The target is an HTH deoR-type domain-containing protein from Anaerolineae.

Target sequence: MKNLSPRQQKILNLLTQKGDLTIAEIRQLTGISQATAYREVQTLAQAGIAQKTPGGLSLLPAIAGLCLHCHRLVNSRLVFYLEQPDGERRAACCAHCGLLALNHLPNTQQATTTDFLYGSFLNAAHAWYVLQSTVAPCCQPSVLAFGQKTDAERFATGFGGQVCDFTTAQKQIALLMSLHQTEHHEKSSTNNSPHTP

Starting binder sequence: SEKERKQRLAAFLKAIEEQLKKAEANGGKLTEEQKKGQAEFLKLVLKDDPELKAKFDEALKKDEEDALWKIAIEAAQ

In silico complex, binder last:
Amino acid sequence: MKNLSPRQQKILNLLTQKGDLTIAEIRQLTGISQATAYREVQTLAQAGIAQKTPGGLSLLPAIAGLCLHCHRLVNSRLVFYLEQPDGERRAACCAHCGLLALNHLPNTQQATTTDFLYGSFLNAAHAWYVLQSTVAPCCQPSVLAFGQKTDAERFATGFGGQVCDFTTAQKQIALLMSLHQTEHHEKSSTNNSPHTP
Amino acid sequence: SEKERKQRLAAFLKAIEEQLKKAEANGGKLTEEQKKGQAEFLKLVLKDDPELKAKFDEALKKDEEDALWKIAIEAAQ
């Protein structure tokens, strides 16, 4: 369910902003036909991504939402929450997007991440992060959170990656995304790239 | 429930195993140190199941590290 069409992604972004959308609003804001709008409403509701209402769609309050950063479906085992001053809790699909989103949401009151090993919620500022492990269940580069440093170190021994505290992880993921952008251009230029470490 | 917890654990372990196979297919062969780290990780994940942990210890003494993933996934189902 991660591969939403560009149209579906646009509808969900609008829904996230407004909370509810009517068919008329979907048509006006996306430019699609009424028949197409009904079809997308049905598809999103049947997929469990949004809730069908008599006149359109609403946000699903309890099951699944979209990552505030990359707009993938949030996985409850990996979810990273950012609590805003107005009490709104924004969700990122994993710590990769959550740590990046903190740079764009400086007024965040508290952040919560999910222990990759046990599935329990953690205070994100006190968690330990493994960056760039071989295990990448959501975004790349992978960022996985652990409540105990020893758990993170044991994981990194088996699966690779760099163990970081919160502050270091936040800085490093931002740096890696800058290099990822550069790497993307280099891959276009070097199709016959050799094996690199 | 206990059944649901085991199903989530099995899915978790299968997802990790698939990522490892993908990395291995890209030429990333595991070192002996990495294999032992993965075994220790599996023992930690299953610390609340002493019968399964005993099976892991037996497999490690026989250098059957590939069997650890199979044992863990099957036991969690």

Every effect described here rests on a predicted interface score, and both structures and outcomes are computed, not measured.

## Variant 1

The binder receives Q19→E + Q38→Y + K47→S. Q19 and Q38 hydrogen-bond to the backbone of target A136 and G158, respectively, and K47 lies against target Y118. The variant comes out far behind the starting design in the prediction, with no reliable placement on the target. Removing the amides that make those hydrogen bonds may be responsible.

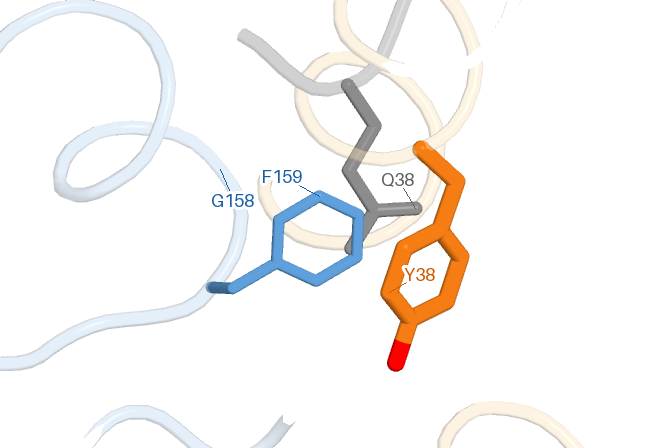
Q38→Y near G158 and F159, with the old side chain gray, the new one orange and target residues blue. The close-ups each come from a single predicted structure, whose polar contacts are dashed; a bond that most other predictions lack is treated as absent in the text.

## Variant 2

In A23→Q + G37→M + E40→Q, A23 has no steady contact, G37 grazes target R154, T157 and G158, and E40 rests on R154. The predicted effect is strongly negative, and the binding mode becomes uncertain. Methionine may not fit in glycine's space, while glutamine gives up a charge complementary to R154.

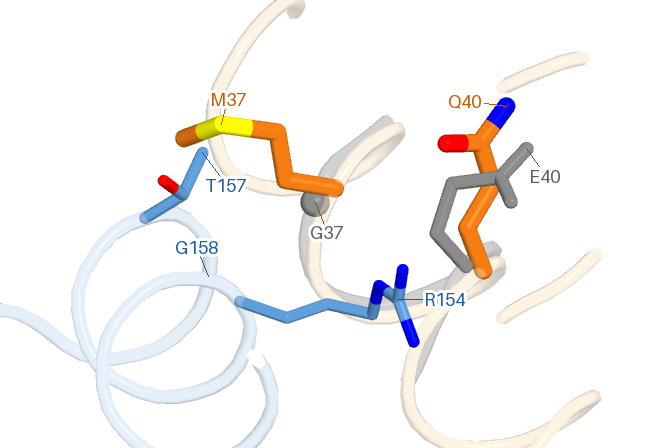
G37→M + E40→Q overlaid on the earlier pose, near target R154, T157 and G158.

## Variant 3

E33→K + F41→M + L44→K alters helix 2. E33 brushes target T157, F41 lies against L117, F155 and F159, and L44 meets L117 and R154. The variant is far inferior by the score and has no dependable pose. It plausibly suffers from losing an aromatic ring and bringing a positive charge near R154.

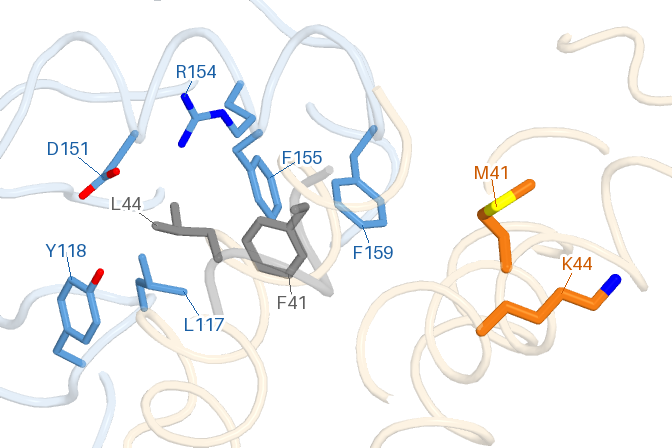
F41→M + L44→K overlaid on the earlier pose, near target L117, R154, F155 and F159.

## Variant 4

E40→K + L44→F + V45→D replaces two neighbors of target R154 and a valine that skims L117. In the prediction it falls far behind, without a clear docking position. Lysine could repel R154, and aspartate is a poor partner for nonpolar L117.

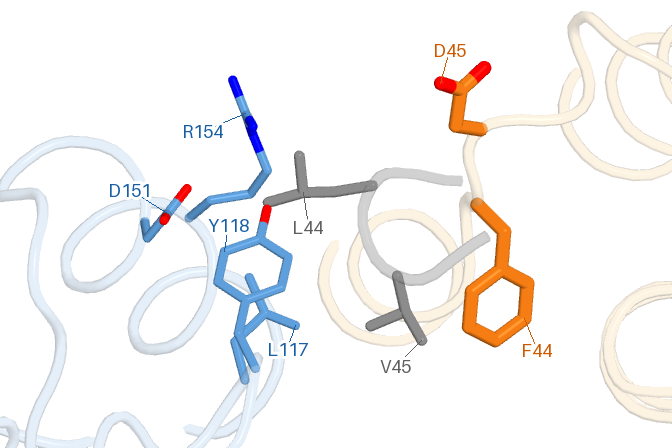
L44→F + V45→D overlaid on the earlier pose, near target L117, Y118 and R154.

## Variant 5

E33→A + Q38→D + E40→R changes the residues facing target T157, G158 and R154, respectively. The predicted effect is large and negative, leaving the complex ill-defined. Aspartate cannot donate a hydrogen bond as glutamine does, and arginine may repel R154.

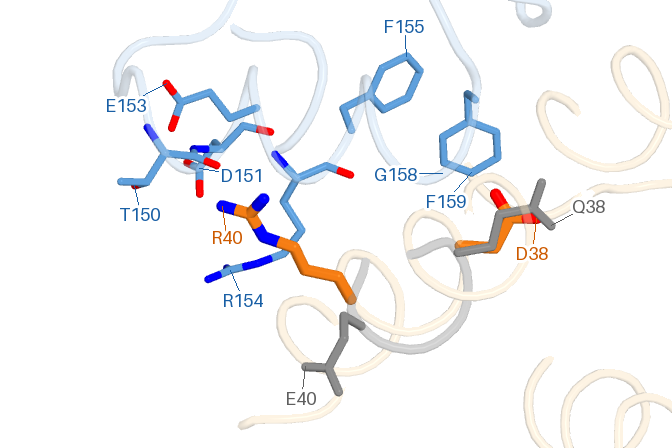
Q38→D + E40→R overlaid on the earlier pose, near target R154, G158 and F159.

## Variant 6

F12→E + I16→V is in helix 1, where F12 contacts target R77 and F116, and I16 contacts F116, V135 and F159. By the score this pair is much inferior, and no convincing pose emerges. Adding a charge and shortening a side chain probably leaves this largely hydrophobic patch poorly covered.

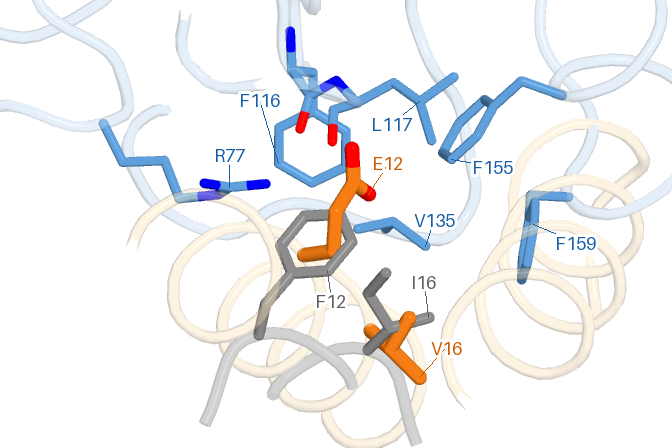
F12→E + I16→V overlaid on the earlier pose, near target R77, F116 and V135.

## Variant 7

Q19→E + L20→F + F41→L changes the binder's hydrogen-bond partner for target A136 and two residues that lean on F159. The variant comes out far behind in the prediction, its placement unresolved. A ring at 20 may not compensate for one removed at 41, though Q19→E could also be the cause.

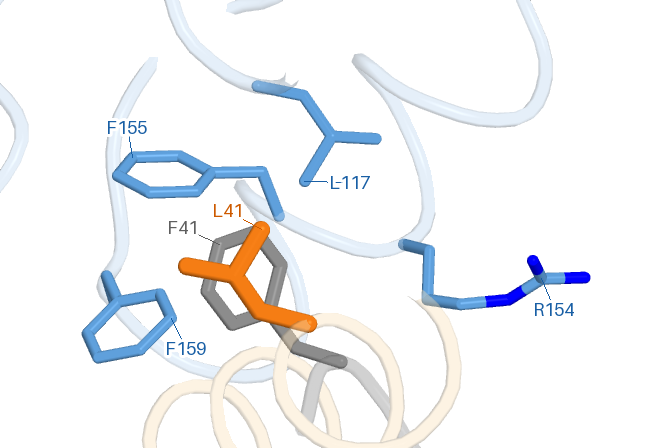
F41→L overlaid on the earlier pose, near target L117, F155 and F159.

## Variant 8

G37→S + F41→Y + L44→P affects the face of helix 2 that meets target L117 and R154 through F159. The predicted effect is sharply negative, with no trustworthy pose. Proline tends to break helices and is an obvious suspect, but its effect is not isolated.

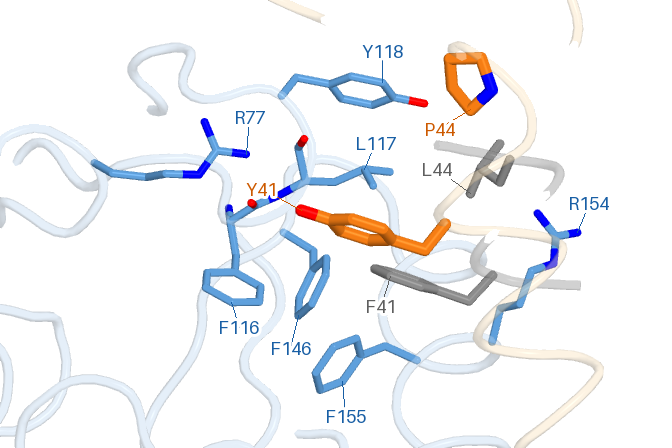
F41→Y + L44→P overlaid on the earlier pose, near target L117, R154 and F155.

## Variant 9

E33→L + Q38→M + E40→F puts nonpolar side chains in place of polar ones beside target T157, G158 and R154. The result is far inferior by the score and cannot be docked reliably. Extra hydrophobic surface apparently does not replace the hydrogen bond and charge pairing, and the starting design remains the best design so far.

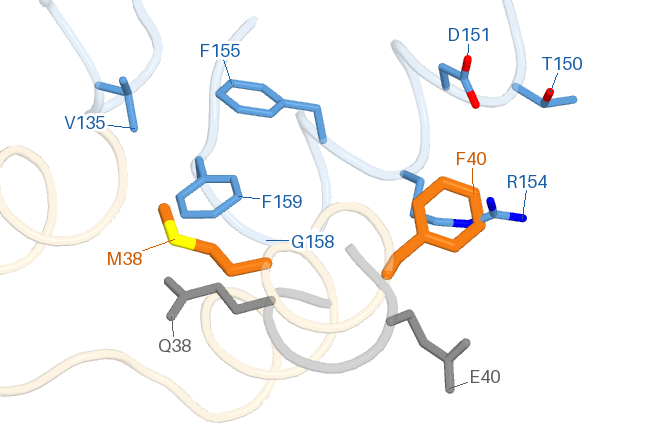
E40→F + Q38→M overlaid on the earlier pose, near target R154, G158 and F159.

## Variant 10

In L9→F + F12→M + E33→M, L9 has no steady contact, F12 lies on target R77 and F116, and E33 only grazes T157. This variant comes out ahead in the prediction and becomes the best design so far.

F9 reaches target R77, F116 and L117. M12 keeps the old contacts and adds L78 and P137, while M33 stays marginal. Binder R5 also gains a hydrogen bond to the backbone of S76, and F41 now meets F116. Broader packing by helix 1 is the likely benefit, with flexible methionine perhaps following the surface better than a rigid ring.

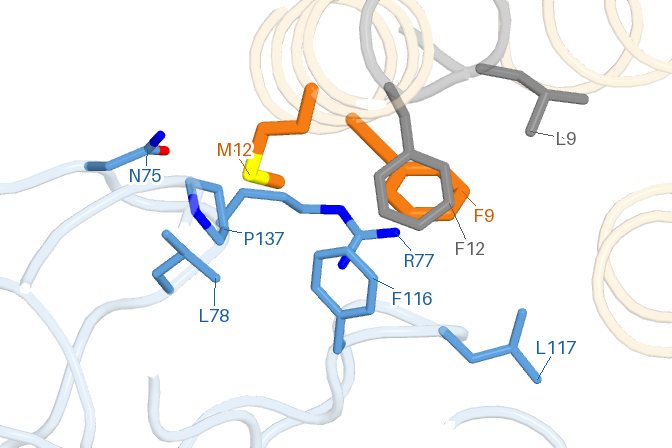
F12→M + L9→F near target R77, L78, F116, L117 and P137.

## Variant 11

F9→L + M12→F + I16→F undoes both new helix 1 substitutions, which share target R77 and F116, and enlarges the residue against F116, V135 and F159. Relative to variant 10, the predicted effect is strongly negative, and the pose becomes uncertain. Phenylalanines at 12 and 16, a helical turn apart, may crowd each other.

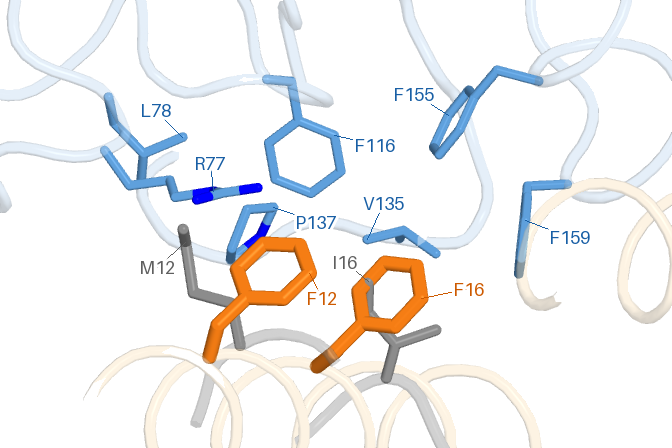
M12→F + I16→F near target F116, V135 and P137.

## Variant 12

F9→L + I16→F + M33→E also starts from variant 10, where F9 and I16 both touch target F116 and M33 skims T157. It is superior by the score and is carried forward.

L9 contacts R77 and F116. F16 keeps F116 and V135 and exchanges F159 for P137 and F155. Binder Q19 and L20 now reach V135, and Q19 regains its hydrogen bond to A136. The larger ring probably fills this hydrophobic site better. Variant 11 differs only at 12 and the peripheral position 33, which suggests that F16 needs methionine beside it.

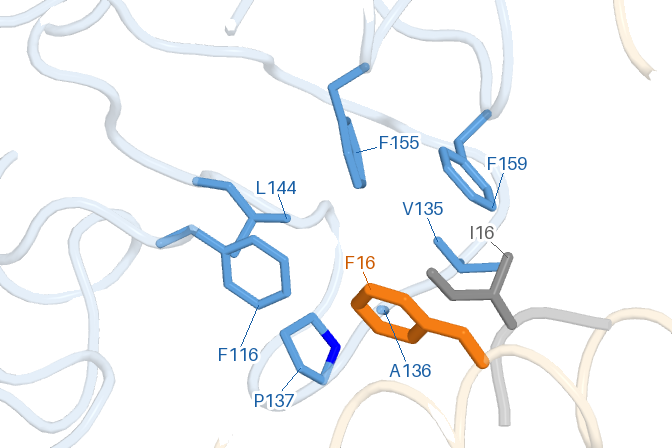
I16→F near target F116, V135, P137 and F155.

## Variant 13

In R5→Y + E65→R, R5 lies against target R77, G119 and F121, with backbone hydrogen bonds involving R77 and G119. E65, in helix 4, has no steady contact. The predicted effect is positive, making this the best design so far.

Y5 touches only S76, R65 stays off the interface, and binder R8 loses contact with R77. These contacts do not explain the gain, and neither substitution can be credited alone.

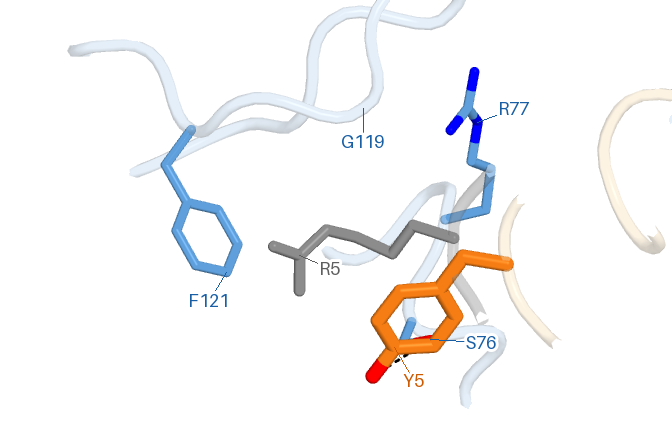
R5→Y near target S76, R77, G119 and F121.

## Variant 14

L9→Y + F16→I replaces the leucine on target R77 and F116, and the ring that spans F116, V135, A136, P137 and F155. The variant lands far behind variant 13 in the prediction.

Y9 hydrogen-bonds to the backbone of F116 and L117, but I16 retains only F116 and V135. Binder Q19, F41 and L44 lose contact with V135, F146 and R154, respectively. The new hydrogen bonds seem not to repay the lost packing. Since I16 was tolerated earlier, tyrosine may share the blame.

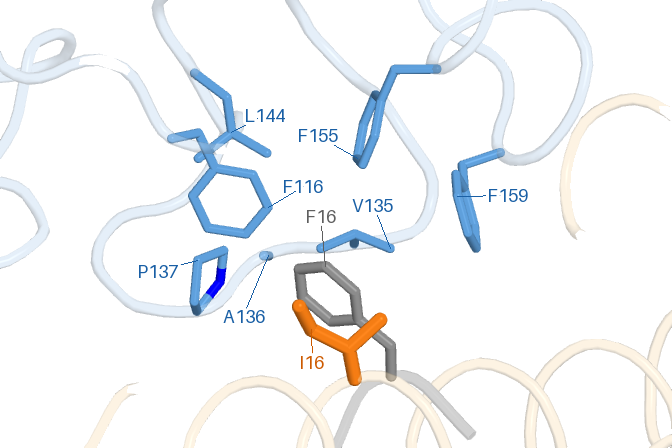
F16→I near target F116, V135, P137 and F155.

## Variant 15

In M12→G + F41→Y + V45→I, M12 covers target R77, L78, F116 and P137. F41 sits among F116, L117, F146, R154, F155 and F159, and V45 grazes L117. By the score the variant is far inferior to variant 13, with no credible pose. Glycine removes packing and may loosen the helix, while tyrosine brings a hydroxyl into mostly nonpolar surroundings.

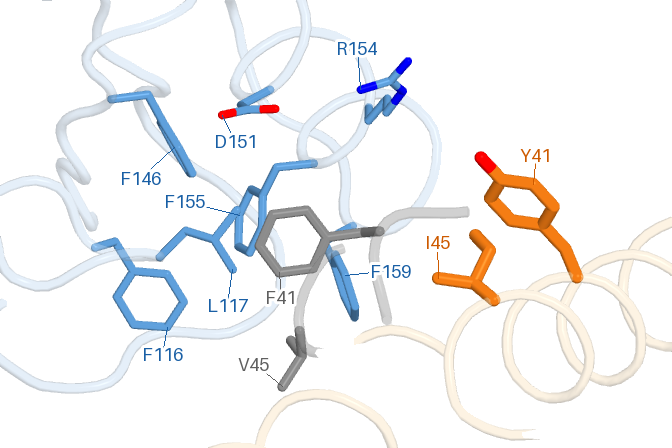
F41→Y + V45→I overlaid on the earlier pose, near target L117, F146, F155 and F159.

## What the predictions favor

Variant 13 is the best overall. It carries R5→Y + F12→M + I16→F + E65→R, has a confidently modeled interface, and comes out far ahead of the starting design in the prediction.

Final binder sequence: SEKEYKQRLAAMLKAFEEQLKKAEANGGKLTEEQKKGQAEFLKLVLKDDPELKAKFDEALKKDERDALWKIAIEAAQ

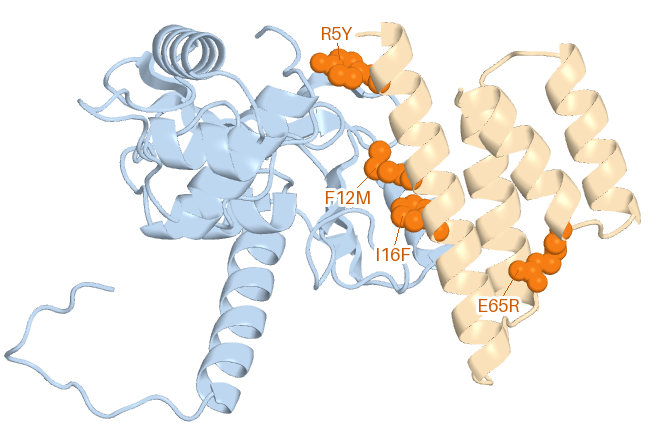
The final complex, with the target pale blue, the binder pale orange and side chains that differ from the start as orange spheres.

The predictions favor nonpolar coverage of the target surface formed by F116, L117, V135, P137, F155 and F159. On the binder, that means flexible methionine at 12 and phenylalanine at 16 and 41, supported by leucines at 9, 20 and 44 and by W69 against F159. At the edges, glutamines at 19 and 38 supply hydrogen bonds to the backbone of target A136 and G158. Binder E40 is retained, although it is not among the final contacts.

Most substitutions were tested only in combination, so the cautions are inferences. The predictions argue against replacing F41 or either glutamine, placing positive charge near target R154, putting glutamate or glycine at 12, introducing proline into helix 2, and pairing phenylalanines at 12 and 16.